Researcher: The target is a VWFA domain-containing protein from Trichostrongylus colubriformis, and the binder is a 64-residue minibinder.

Target sequence: MICMSCNTREITRSVVFIIDDSGSVGTNGWEEQKKFVANAVSKHLKGARTGVVKIHCPARKMLDMGLHTPAEIMSSLGSYTNGWSGLGDAAYIAEQMLLRETTSAKGVIWLSDGEPNCMEHHGSYEYIASDKWRREKVKIVYVAVNSSPTNQNILRVAGDSSNVIPGGTFGNLGQLDILQNVMEKFCDAID

Starting binder: DELEDFFEDAKRGLLPAEEAYRRLRRNPRLLREFLRAYRRLVREGDLNLQRYSRFLYRIIERDR

Predicted starting complex, target first:
């Protein structure tokens, strides 16, 4: 039986969530993403260091790497602002956050439609970062939301279709099997 | 040239492609210059410029 929980005392973890504040998301979609992150942390990533980056123009670090409660996550992520999609700058920030981490297992969980739409300081950096992350055994799981799981940008970042989870729409991220499927992919390589 | 300056300003300001389109609509000569240069931009530009030019072109085509 494959262990599907990351909650083990002997493995230290750092996880960055990259979440979407662009026009296709909406207020309800933003709230669903906040709940997704909070539930992931409380149910599957207890004891892990977590951080959150917002896809936006400019992309923004919303929560520093650290041990956070679900309540802190909900309050720190704030409200939907419809801020466009800077995917490369988001990946750049996530990489800087992970570079400071000394934990034994690192991961990145994307919630996105894969479509950047603004000029960025680090445009296309999501490709460079994802290649580096795979070389360094950082686990990437990509939830394709409002997009096909075969979207070429998404596949390029995820590296392989096995790392992509169909996410439906932002409004239905609260479906239990989406979170479960993400955690199966993310945690299953651990003991 | 004027088009190069436009994209340098866009990079400095992290300009959304929708806002770039609005600026080009107010400057028809520059819009025509972009359209004439489009194939060069997506073939010869850096990856950032190639990607942004494709988004901008898609927005222009949406409104035709």
């Amino acid at each position: 039986m494959i262990c599907m929980s990351c909650n083990t005392r002997e493995i230290t973890r750092s996880v960055v969530f990259i979440i979407d504040d662009s026009g296709s998301v909406g207020t309800n979609g933003w709230e669903e993403q906040k709940k997704f992150v909070a539930n992931a942390v409380s149910k599957h990533l207890k004891g892990a260091r977590t951080g959150v980056v917002k896809i936006h123009c400019p992309a923004r670090k919303m929560l520093d790497m650290g041990l956070h409660t679900p309540a802190e996550i909900m309050s720190s992520l704030g409200s939907y602002t419809n801020g466009w999609s800077g995917l490369g700058d988001a990946a750049y920030i996530a990489e800087q956050m992970l570079l400071r981490e000394t934990t034994s297992a690192k991961g990145v969980i994307w919630l996105s439609d894969g479509e950047p739409n603004c000029m960025e300081h680090h445009g296309s950096y999501e490709y460079i970062a994802s290649d580096k992350w795979r070389r360094e055994k950082v686990k990437i799981v990509y939830v394709a939301v409002n997009s096909s799981p075969t979207n070429q940008n998404i596949l390029r970042v995820a590296g392989d279709s096995s790392n992509v989870i169909p996410g439906g729409t932002f409004g239905n991220l609260g479906q239990l099997d989406i979170l479960q499927n993400v955690m199966e992919k993310f945690c299953d390589a651990i003991d | 040239d004027e088009l190069e300056d436009f994209f340098e300003d866009a990079k400095r300001g992290l300009l959304p492609a929708e806002e770039a389109y609005r600026r080009l609509r107010r400057n028809p000569r520059l819009l025509r210059e972009f359209l004439r240069a489009y194939r060069r931009l997506v073939r010869e530009g850096d990856l950032n410029l190639q990607r942004y030019s494709r988004f901008l072109y898609r927005i222009i085509e949406r409104d035709r």

Where does the binder sit?

Modeller: Mainly along the target loop from P116 to S124, also reaching the target's P58, W84 and E126. The structures and outcomes here are all computed, with nothing measured. Each trial mutates the incumbent, the best design so far, and is compared with it.

Researcher: What does L15Y do, in the loop after the binder's first helix?

Modeller: It is predicted to be harmful. Binder L15 makes a backbone-to-backbone hydrogen bond with target M119, while the tyrosine variant has no reliable placement. That bond needs no particular side chain, so it doesn't explain the result.

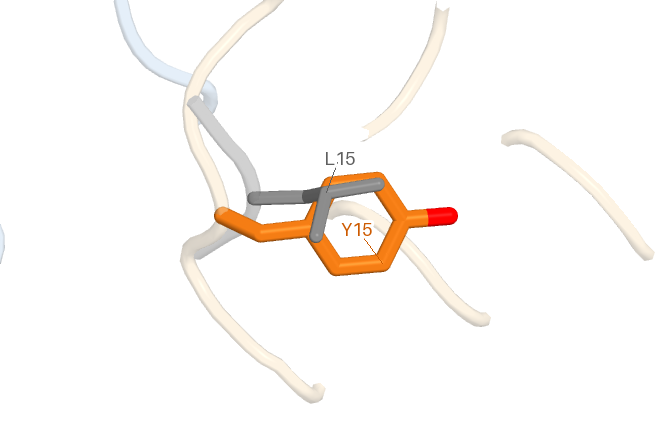
L15Y, with the old side chain gray and the new one orange; target residues, blue in close-ups, are too distant to appear here. Here and below, any dashes link polar atoms that lie close in one sampled model; the text follows the consensus of the predictions, so the two can differ.

Researcher: And A17K, in the binder's second helix?

Modeller: This too is predicted to be harmful. The backbone of binder A17 bonds to that of target N117, and with lysine the docking becomes uncertain. A long side chain may be hard to fit where the chains approach so closely.

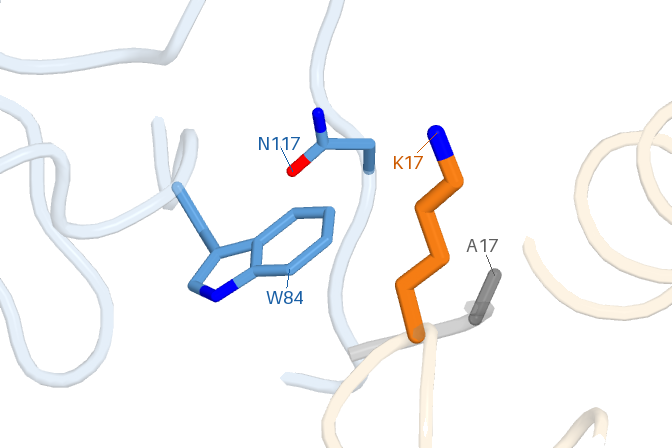
A17K laid onto the incumbent's pose, with target W84 and N117.

Researcher: How about L47Y, N48R and Y52M together, in the fourth helix?

Modeller: The set is predicted to be harmful. In the incumbent, L47 grazes target S124, N48 bonds to the backbone of target E120, and Y52 rests against target C118 and M119. The variant cannot be placed with confidence, and no single mutation can be blamed.

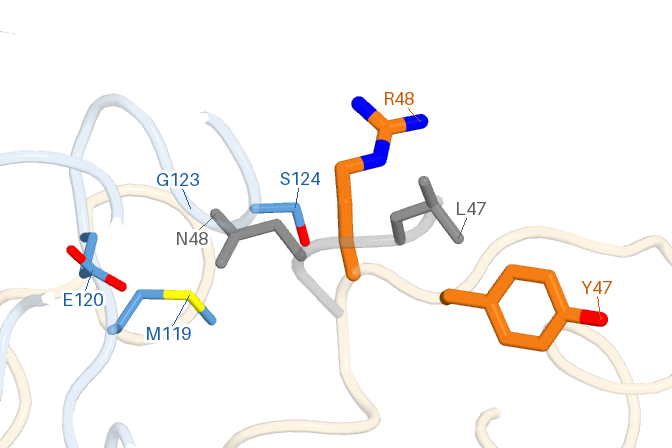
N48R and L47Y laid onto the incumbent's pose, with target M119, E120, G123 and S124.

Researcher: What comes of P16L, L47R and Y52H?

Modeller: They are predicted to be harmful together. Binder P16 lies against target W84 and C118, and replacing it could loosen the binder's loop, while the other mutations alter the helix facing target M119 and S124. No dependable pose emerges to test that idea.

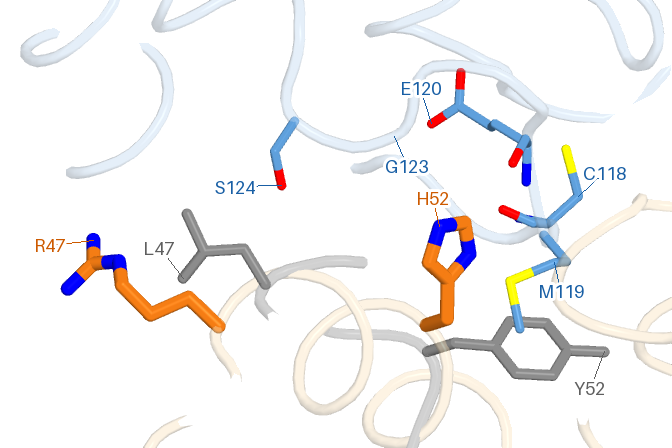
Y52H and L47R laid onto the incumbent's pose, with target C118, M119, E120, G123 and S124.

Researcher: What about L14Q, L15E and Y52F?

Modeller: This combination is predicted to be very helpful, and it becomes the incumbent. Binder L14 touches target P58, E120 and H121; glutamine keeps P58 and H121 and adds a hydrogen bond to target D89. Binder E15 retains the backbone bond to target M119. Binder F52 still covers target C118 and M119, so that packing needs no hydroxyl. Binder N48 also gains contact with target M119 and a bond to the backbone of target G123. The credit belongs to the three mutations jointly.

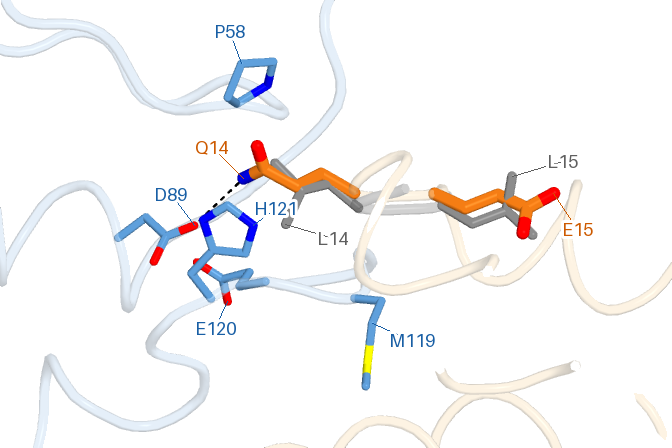
L14Q and L15E, with target P58, D89, M119, E120 and H121.

Researcher: From there, how do F7Y, Q14L and E19L fare?

Modeller: They are predicted to be very harmful, leaving the binder's position unresolved. Leucine cannot make the side-chain bond that glutamine offers target D89. But the starting binder docks with L14, so the changes at binder F7 and E19 may matter, although these only brush target M119 and W84, respectively.

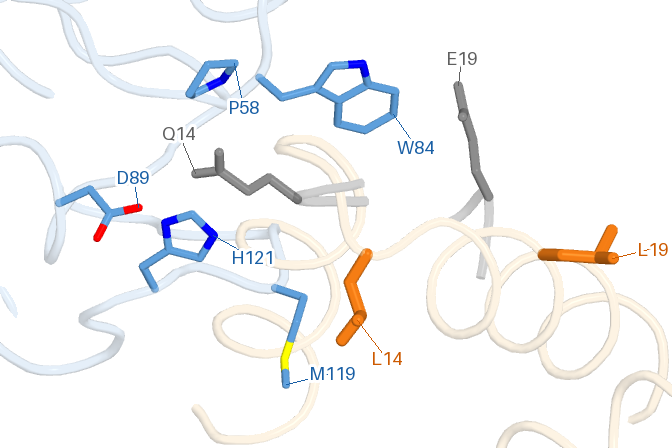
Q14L and E19L laid onto the incumbent's pose, with target P58, W84, D89, M119 and H121.

Researcher: And Q14Y alone?

Modeller: It is predicted to be helpful and is carried forward. Binder Y14 gives up the bond to target D89, keeps target P58 and H121, reaches target C57 and hydrogen-bonds to H121. A broad ring with a polar tip plausibly suits this patch by supplying both packing and a bond. Elsewhere, binder R51 gains a bond to target Y127, while binder P16 loses target C118 and binder N48 loses target M119.

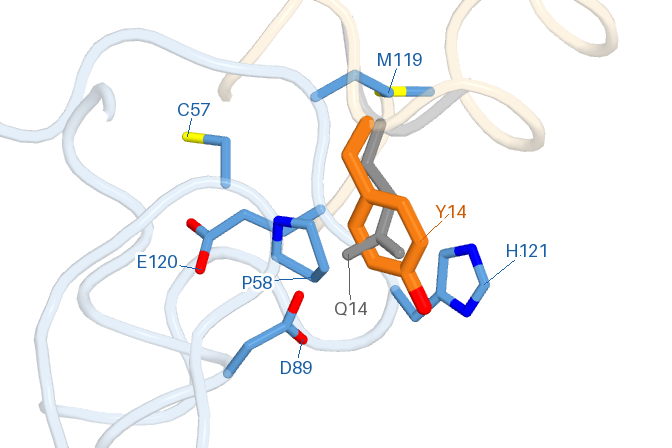
Q14Y, with target C57, P58, D89, M119, E120 and H121.

Researcher: What does Y14H do at the same position?

Modeller: Histidine is predicted to be very harmful. It still touches target P58 and H121, but loses C57 and bonds to D89 in place of H121. The pose shifts, and the bonds from binder N48 to target G123 and binder R51 to target Y127 disappear. Glutamine also bonds to target D89 and also trails tyrosine, so that bond seems a poor substitute for tyrosine's contacts.

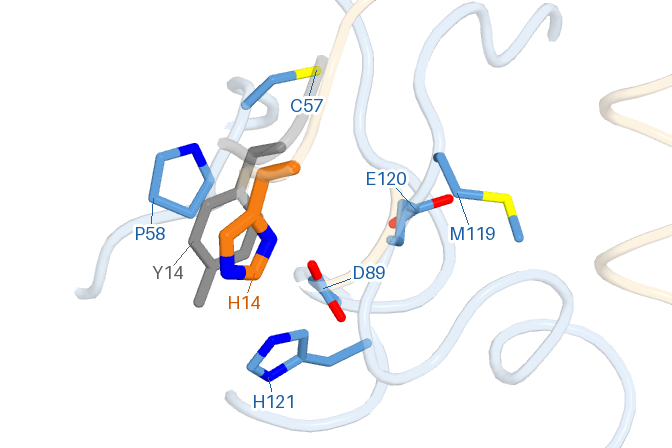
Y14H, with target C57, P58, D89, M119, E120 and H121.

Researcher: How does the A17E trial turn out?

Modeller: It is predicted to be very harmful. The incumbent has the backbone bond from A17 to target N117, whereas the variant finds no trustworthy pose. Since lysine and glutamate carry opposite charges and both do worse, size is a likelier cause than the sign of the charge.

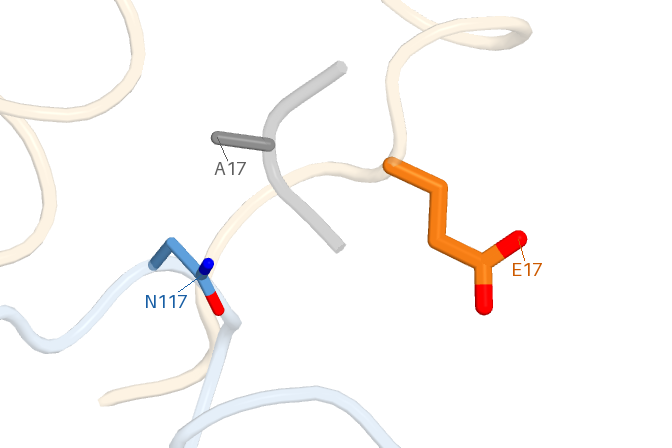
A17E laid onto the incumbent's pose, with target N117.

Researcher: And E19Q, further along that helix?

Modeller: That mutation is predicted to be very harmful. Binder E19 only skims target W84, and Q19 has no consistent target contact. The bonds from binder N48 to target G123 and binder R51 to target Y127 are lost as well. Removing the charge may act indirectly, but the local contacts don't explain so large an effect.

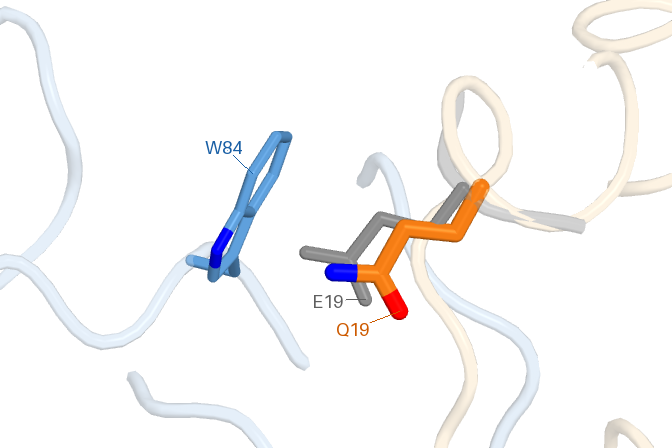
E19Q, with target W84.

Researcher: What happens with E19R, R51L and F55W?

Modeller: Together they are predicted to be very harmful, with no clear docking. Binder R51 forms salt bridges with target E120 and E126 and hydrogen bonds with target S124 and Y127, which a leucine side chain cannot supply. Reversing the charge at binder position 19, or enlarging binder F55 against target P116 and N117, could also contribute.

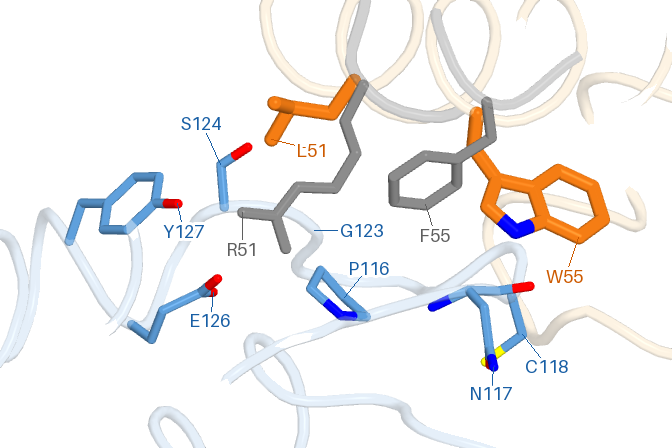
R51L and F55W laid onto the incumbent's pose, with target residues including P116, N117, S124, E126 and Y127.

Researcher: What about A10M, in the first helix?

Modeller: Methionine is predicted to be harmful there. Both it and the original alanine sit against target M119, so the longer side chain gains no new partner. Crowding is possible, though the contacts leave the cause open.

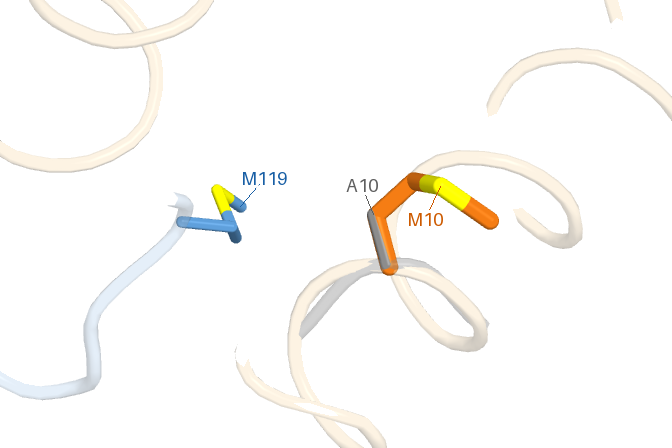
A10M, with target M119.

Researcher: How does N48Q compare with the incumbent?

Modeller: It is predicted to be very harmful. Binder N48 hydrogen-bonds to the backbone at target E120 and G123, and the variant has no convincing placement. Glutamine carries the same amide one carbon further out, which suggests that these bonds depend on precise reach.

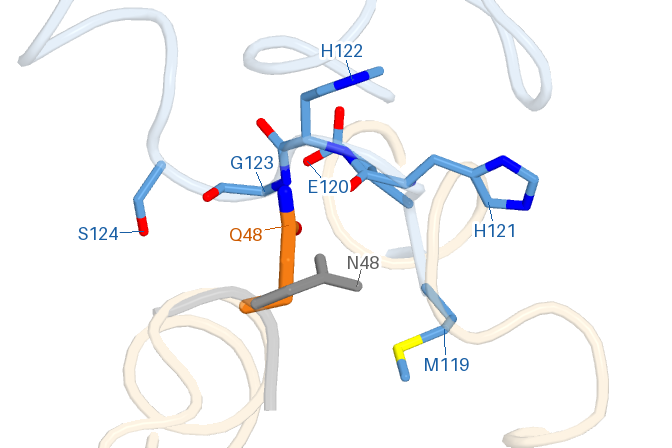
N48Q laid onto the incumbent's pose, with target M119 through S124.

Researcher: And F7I, E19F and F52A?

Modeller: This trio is predicted to be very harmful, and its pose is uncertain. Alanine removes the binder ring that covers target C118 and M119, a plausible cost. Yet binder F7, at the edge of target M119, changes too, and binder E19 is sensitive even alone, so the causes cannot be separated.

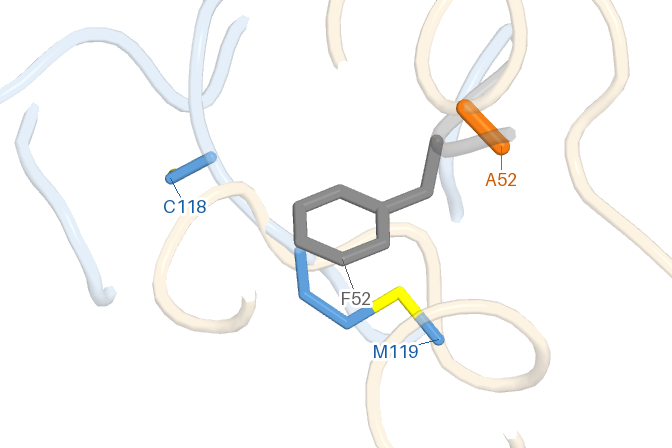
F52A laid onto the incumbent's pose, with target C118 and M119.

Researcher: What do F7Y, K11Q and R51A give?

Modeller: A variant in which the changes are predicted to be very harmful, with no reliable complex. Binder K11 lies along target M119 and H121, with a backbone hydrogen bond to H121, and binder F7 grazes M119. Losing the salt bridges of binder R51 is a reasonable suspect, but this trial doesn't isolate it.

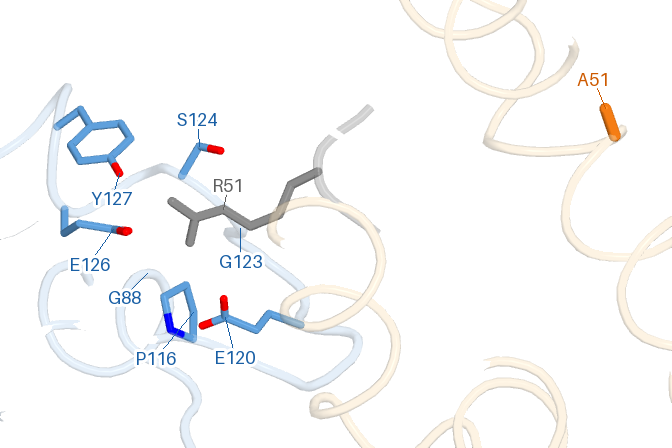
R51A laid onto the incumbent's pose, with target residues including P116, E120, S124, E126 and Y127.

Researcher: How about K11H, F52I and F55Y?

Modeller: These are predicted to be very harmful as a group. They reshape three packing contacts: binder K11 against target M119 and H121, binder F52 against target C118 and M119, and binder F55 against target P116 and N117. The variant's placement is too doubtful to show which matters most.

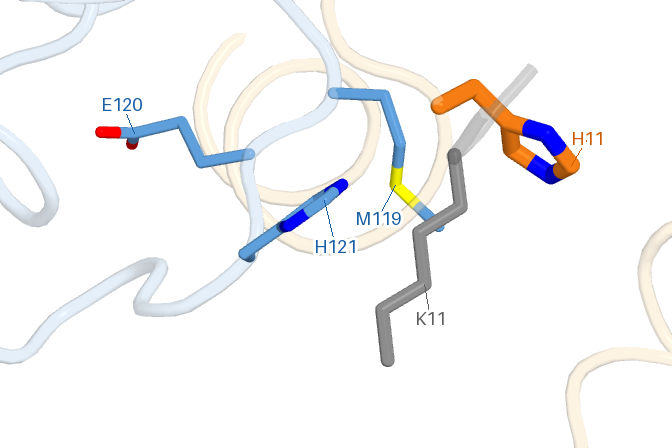
K11H laid onto the incumbent's pose, with target M119, E120 and H121.

Researcher: Which design is best overall?

Modeller: The one carrying L14Y, L15E and Y52F relative to the start. Its predicted binding is far better than the starting binder's, and its interface is modelled with confidence.

Final binder: DELEDFFEDAKRGYEPAEEAYRRLRRNPRLLREFLRAYRRLVREGDLNLQRFSRFLYRIIERDR

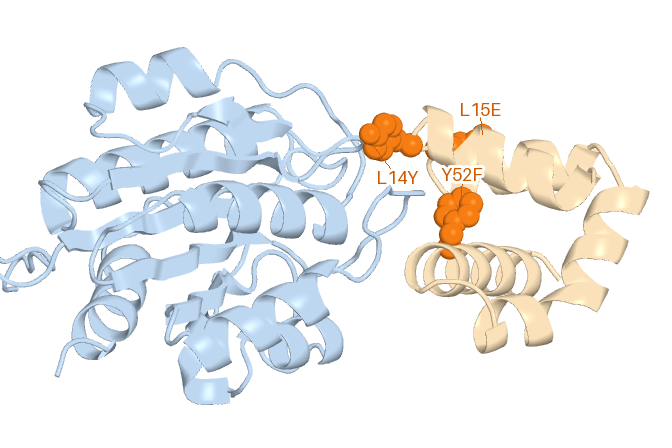
The whole final complex, with the target pale blue, the binder pale orange and the side chains that differ from the start as orange spheres.

Researcher: So what does this target want from a binder?

Modeller: The predictions favor a binder that holds the target's P116 to S124 loop by its backbone, through the main chain of binder E15 and A17 and the short amide of N48. At binder position 14 they favor tyrosine, against target C57, P58 and H121. The preferred design also sets R51 by the acidic target E120 and E126, and lays the rings of F52 and F55 over target P116 to M119, though those binder positions are only ever changed in combinations. Binder A10 and K11 add packing on target M119, and binder P16 and E18 on target W84.

The predictions argue against long charged side chains at binder position 17, histidine at 14, tyrosine at 15, methionine at 10 and glutamine at 48. They also favor keeping glutamate at binder position 19, however little of the target it touches.